The target was a DUF1425 domain-containing protein from Candidatus Accumulibacter: MIVLSTLSVAAPASGLISSKVELTTSDDNVQVTDLRAVQSDRLLRVQAELTNFSPYNQQVYYRFRWLDKNGFTVWDDEPWKPMIVYGSQRQIINVSPPSLFATDFRLVLHSSRR

The starting binder was an antibody Fv: VH: EVQLVESGGGLVKPGGSLKLSCTASGFTFSDYDMSWVRQTPEKRLEWVAFISDDGSEKYYPDTVKGRFTISRDNAENTLYLQMSSLKSEDTAIYYCARGPLKRFNYWGLGTTLTVSS VL: DIQMTQSPSSLSASLGGRVTITCKASQDINKFLAWYQHKPGKGPRLLIHYASILQPGIPSRFSGSGSGRDYSFSISNLEPEDVATYYCLQGYSLVSFGAGTKLELK

Predicted structure:
């Protein structure tokens, strides 16, 4: 069974997604609209939903920073991955860290246009 | 601070034409999609035009398609709405708005168009 | 051509109270719903997008929820500055607004 639960770390209700996403602003056409993580059998699994709020295609780039239980970076060497989010559509990213010490993350998202 | 200032409104007879302008400041205008939204005398809000940041994509609702043309001059930080074949139903306060079509996040104060015989 | 039915058309509530406004879409809009506040003499202000995501700088006493065709917007701990007209916007098929709800304080 795939468990699509909220993040295991308690966070303020109004700031959960924004506390985990970097380099975006509220003005960007592509936003993270859902963000889920579960730690099962010492493996962190992360699912992110990116939504394009414009009617035309947007090129974005993303990568993950992986953190331990104390918030220290344990992996921050992922290359940028390109992605096209089609106009008015959603895209799902599913990832896991390369290290079992990673229990938290930051999604770094860059748009080539606003 | 982000500012959007609309101008060019006035009184026009049915069938007439008018061009609205919106001057932007406090941000990099060419990075943002823009829209025109109007508020009718009945206080209803209606989206009337969209243009992408580089001007390559334009969208309109059926109520104004063929009569209204949105355009922009990124060198002059100005958004335009050319309106023709005006009807009494086009009477409204016209706002320019910045941001993604589905979630505009900054609006001007508006300029008033009155269409009457 | 998605119609948004916003209720109520007006309401009156006491300071410190809570109000709820609803919007029903004529078809499923997949959470492409935003809430705007409009005060006379100012441009509308985006409060919430994607049904429930608060814009930066908007107080947490504003909230939104819903899915499918049915969406709700609530203000808790009402303050004098909340006197305004509130509109929903669907963004599933281009955009269209609800008819608005005028909020007044008792």

Binder residues are marked HC (heavy chain) or LC (light chain), and all others belong to the target. Numbering is sequential along each chain. The structures were computed, and every statement about binding is a prediction from a modeled interface rather than a measurement.

The target site combined a hydrophobic patch (F53, P55, Y56), an acidic, polar loop (S26 through N29) and arginines including R90 and R113. The HC met the loop and the patch, while the LC approached F53, T33 and R90. Each step modified the working design, the best one so far.

The first step swapped HC Y to L at position 32, R to K at position 103 and F to P at position 104. HC Y32 had contacted D27 and R114, HC R103 had touched S26, Q31 and F53, and HC F104 had no lasting contact. The variant was predicted to bind more tightly and became the working design. HC K103 formed a salt bridge with D28, while HC L32 only grazed the loop and HC R98 lost its bridge to D27. Better engagement of D28 may have helped, though no swap was isolated.

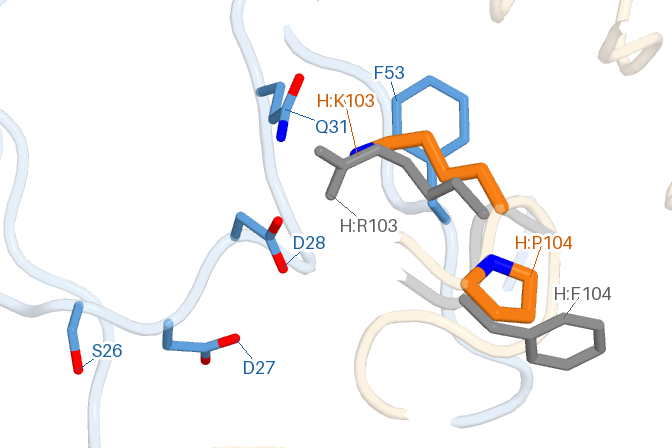
HC R to K at position 103 and F to P at position 104 near target D28 and F53, with old side chains gray, new ones orange and target residues blue. Only one of the repeated predictions is pictured each time, with dashes for its possible hydrogen bonds; some don't hold up in repeat predictions, and the text doesn't count them.

Next came HC S to V at position 52 and LC N to F at position 30. The serine, in CDR-H2, had rested against Y56, and the asparagine had made a backbone hydrogen bond to R90. The pair was predicted to weaken binding and was dropped. Valine still met Y56, but HC E57 no longer did, and phenylalanine scarcely reached R90. Either loss could have mattered.

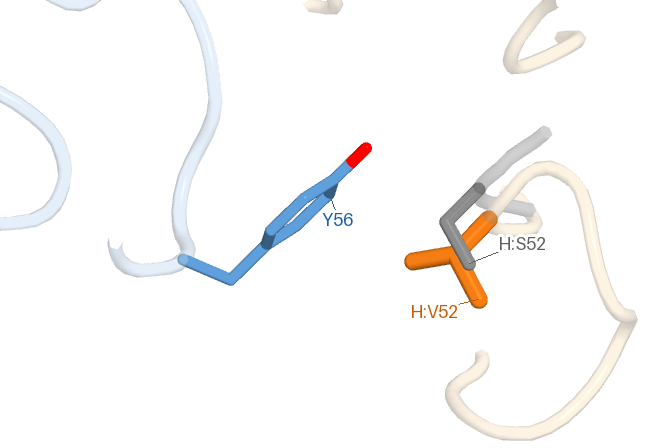
HC S to V at position 52 beside target Y56.

The third step combined HC K to P at position 102 with LC F to Y at position 32. The lysine had hydrogen-bonded to S88 and, backbone to backbone, to F53; the phenylalanine had lain against T51 and F53. This design ranked far lower, with no reliable bound arrangement. Proline lacks a backbone NH and restricts loop shape, so it may have disrupted the pairing with F53.

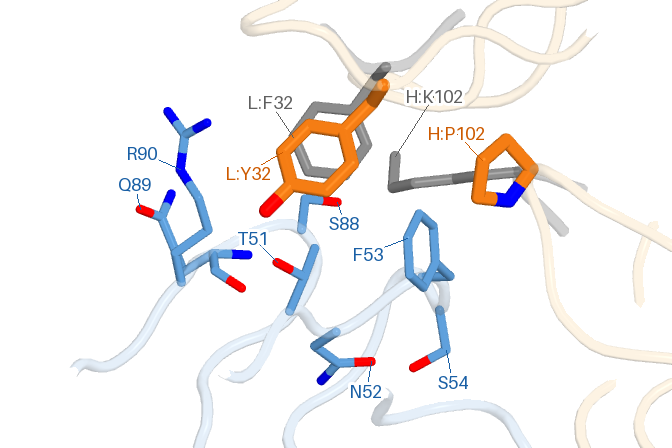
LC F to Y at position 32 and HC K to P at position 102, overlaid on the earlier pose near target F53 and S88.

Three HC swaps followed: D to T at position 54, G to F at position 99 and K to L at position 103. The aspartate had formed a salt bridge with R114 and the lysine with D28, while the glycine had no regular partner. A much weaker binder was expected, and its placement was uncertain. Lost charge pairs or crowding within CDR-H3 were plausible causes.

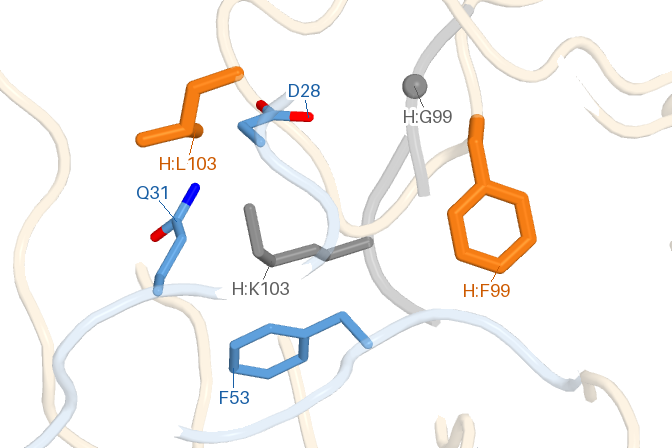
HC K to L at position 103 and G to F at position 99, overlaid on the earlier pose near target D28 and F53.

Step five swapped HC D to G at position 31 and L to N at position 101. The aspartate had bonded to S26 and R113, and the leucine had leaned on P55. Together the swaps were predicted to be very harmful. No dependable complex emerged, perhaps because polar anchors and a hydrophobic contact were removed at once.

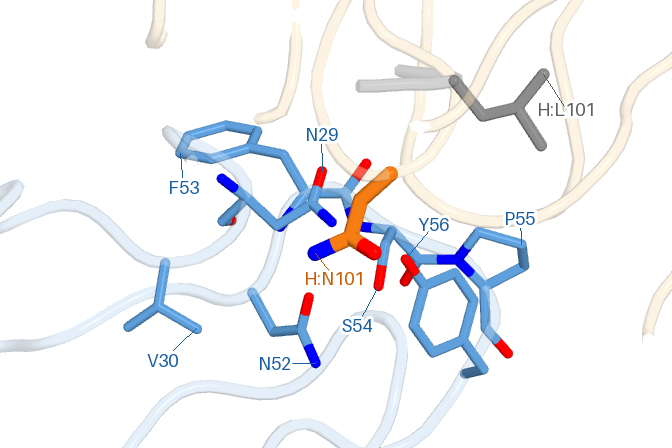
HC L to N at position 101, overlaid on the earlier pose near target F53, P55 and Y56.

The sixth step made HC P to L at position 100 and LC Y to L at position 50. The proline had touched D28, N29 and F53; the tyrosine had touched T33 and F53 and hydrogen-bonded to E49 and R90. The result ranked lower. LC L50, lacking a hydroxyl, lost both bonds, and HC L100 held no lasting contact. HC K102 traded its bonds to F53 and S88 for D28 and N29, suggesting that CDR-H3 had shifted.

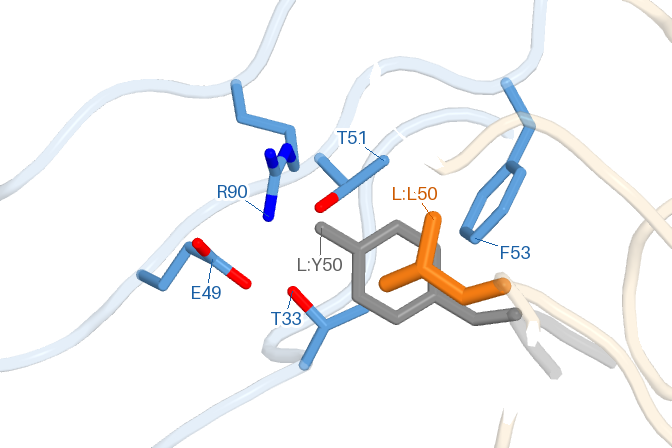
LC Y to L at position 50 near target T33, E49 and R90.

Step seven changed only HC S to W at position 52, where serine had met Y56. It was predicted to bind far more weakly and could not be placed with confidence. Alongside the earlier valine variant, this suggested little room for a larger side chain.

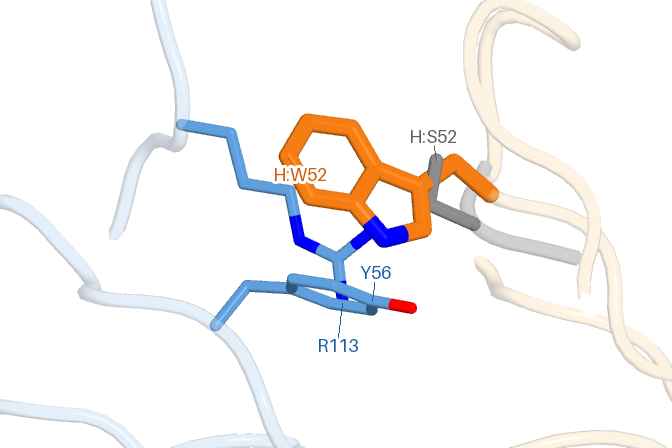
HC S to W at position 52 near target Y56 and R113.

The eighth step paired HC L to V at position 32 with LC F to Y at position 32. The leucine had brushed S26 through D28, and the phenylalanine had contacted T51 and F53. Predicted binding weakened sharply, leaving no trustworthy structure. Both variants carrying LC Y32 had fared badly, so its hydroxyl may have fitted poorly, but it was never tried alone.

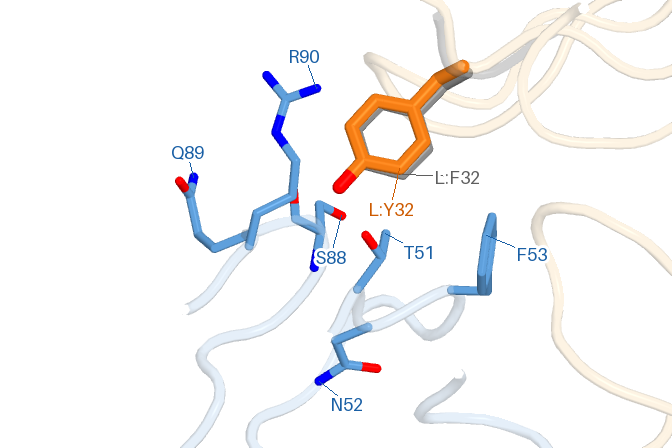
LC F to Y at position 32, overlaid on the earlier pose near target T51 and F53.

Then came HC D to A at position 31 and LC Y to D at position 50. The old aspartate had bonded to S26 and R113, and the tyrosine to E49 and R90. The variant ranked far lower, and its contacts could not be established. Beyond removing those bonding groups, it may have put a repelling negative charge beside E49.

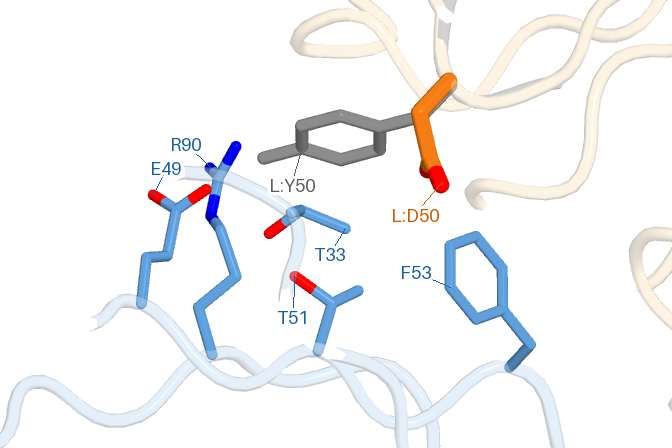
LC Y to D at position 50, overlaid on the earlier pose near target E49 and R90.

Step ten, still building on step one, swapped HC D to R at position 53 and P to S at position 100. The aspartate had only skimmed Y56 and R114, while the proline had sat against D28, N29 and F53. The pair was predicted to strengthen binding and was kept. HC R53 formed a salt bridge with D27 and hydrogen bonds to Q58 and the backbones of S112 and R113. HC S100 hydrogen-bonded to D28 and N29. A positive charge and a small polar group both seemed suited to the acidic loop.

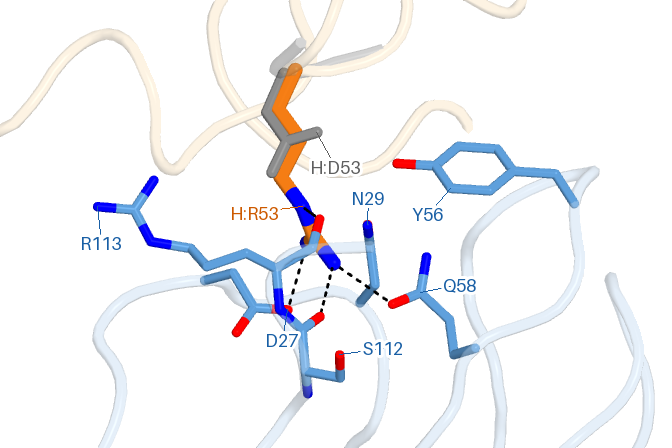
HC D to R at position 53 near target D27, Q58, S112 and R113.

The next swap was LC Y to G at position 92, in CDR-L3, where tyrosine had hardly reached S88. It was predicted to be helpful and was carried forward. Glycine made no lasting target contact, so the contacts did not explain the gain.

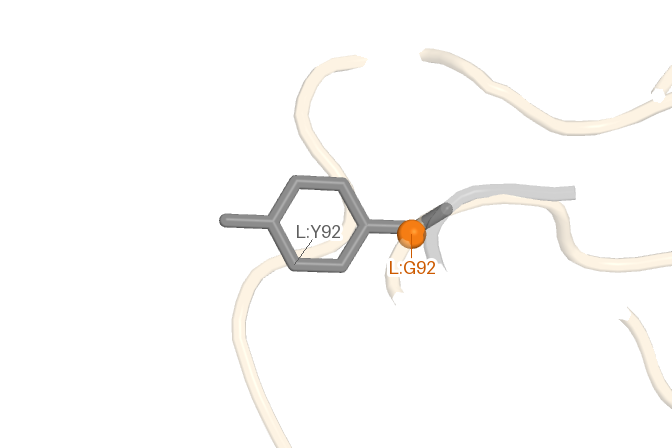
LC Y to G at position 92, with no target residue near enough to draw.

Step twelve made HC D to E at position 31 and R to K at position 53. The aspartate had bonded to S26 and R113, and the arginine to D27, Q58 and S112. This variant ranked higher and became the working design. HC E31 gave up the R113 bridge but reached T25 and the S26 backbone, while HC K53 kept the D27 and S112 bonds. HC S100 exchanged several hydrogen bonds for close packing. Glutamate's extra reach may have contributed, although the swaps were not separated.

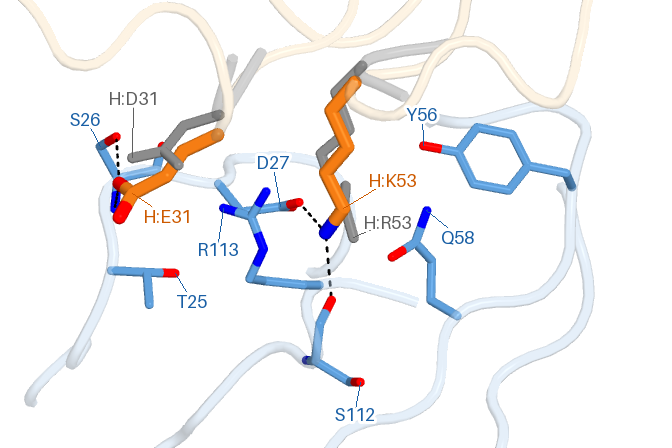
HC R to K at position 53 and D to E at position 31 near target T25, S26, D27 and S112.

HC L to A at position 101 then shortened the side chain resting on P55. Expected to be a weaker binder, the variant was set aside. Alanine only brushed F53 and P55, probably too short to preserve the hydrophobic contact.

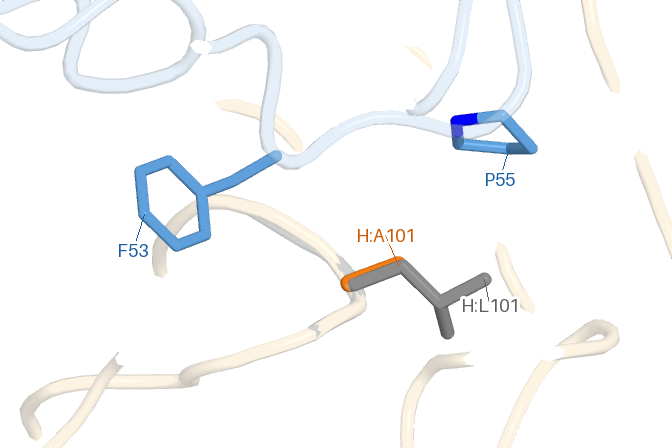
HC L to A at position 101 near target F53 and P55.

Step fourteen combined HC K to F at position 102 with LC Y to A at position 50. The lysine had held F53 and S88, and the tyrosine had engaged T33, E49, F53 and R90. Binding was predicted to be much weaker, with no credible docking. Disturbing two neighbors of F53, each with its own hydrogen bonds, was a likely cause.

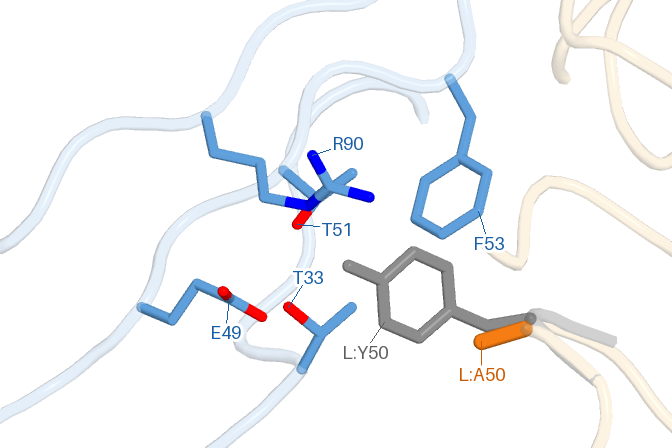
LC Y to A at position 50, overlaid on the earlier pose near target E49, F53 and R90.

Step fifteen swapped HC E to F at position 31, HC S to L at position 100 and LC N to D at position 30. The glutamate had contacted T25 and S26, the serine D28, N29 and F53, and the asparagine R90. The design ranked far lower and had no well-defined placement. Bulky nonpolar groups may have suited the polar loop poorly.

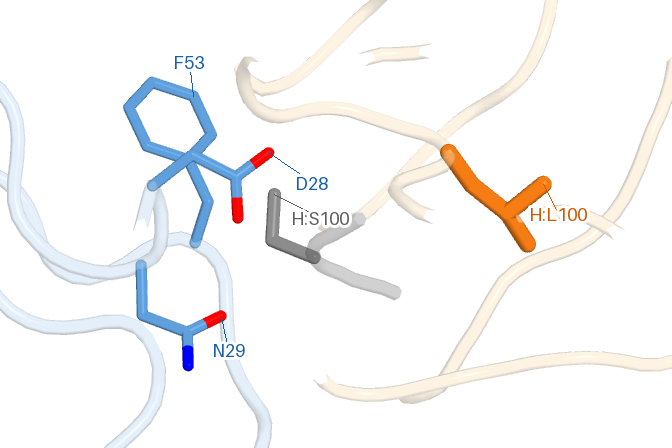
HC S to L at position 100, overlaid on the earlier pose near target D28, N29 and F53.

The best design, from step twelve, ranked far higher than the start and had a confidently modeled interface: VH: EVQLVESGGGLVKPGGSLKLSCTASGFTFSELDMSWVRQTPEKRLEWVAFISKDGSEKYYPDTVKGRFTISRDNAENTLYLQMSSLKSEDTAIYYCARGSLKKPNYWGLGTTLTVSS VL: DIQMTQSPSSLSASLGGRVTITCKASQDINKFLAWYQHKPGKGPRLLIHYASILQPGIPSRFSGSGSGRDYSFSISNLEPEDVATYYCLQGGSLVSFGAGTKLELK

Its new residues were HC E31, L32, K53, S100, K103 and P104, together with LC G92.

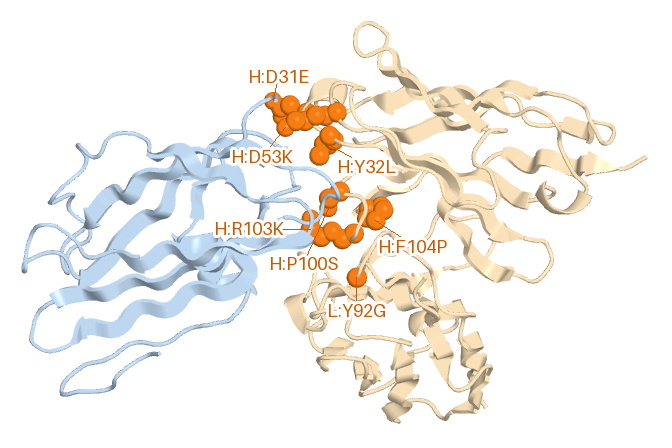
The final complex, with the target pale blue, the binder pale orange and side chains differing from the start as orange spheres.

Overall, the predictions favored positive side chains at HC 53 and HC 103 facing target D27 and D28, a small polar residue at HC 100, and glutamate at HC 31 reaching S26, although these all arrived in combinations. Around P55 and Y56, they favored leucine at HC 101 and a small residue at HC 52, beside the unvaried HC D33, F50 and Y59. Around F53 and R90, they favored keeping HC K102 with its backbone pairing, the plain ring of LC F32 and the hydrogen-bonding ring of LC Y50. Glycine was preferred to tyrosine at LC 92. Designs ranked lower when they added bulk at HC 52, put leucine at HC 100, trimmed HC L101, or replaced HC K102, LC F32 or LC Y50.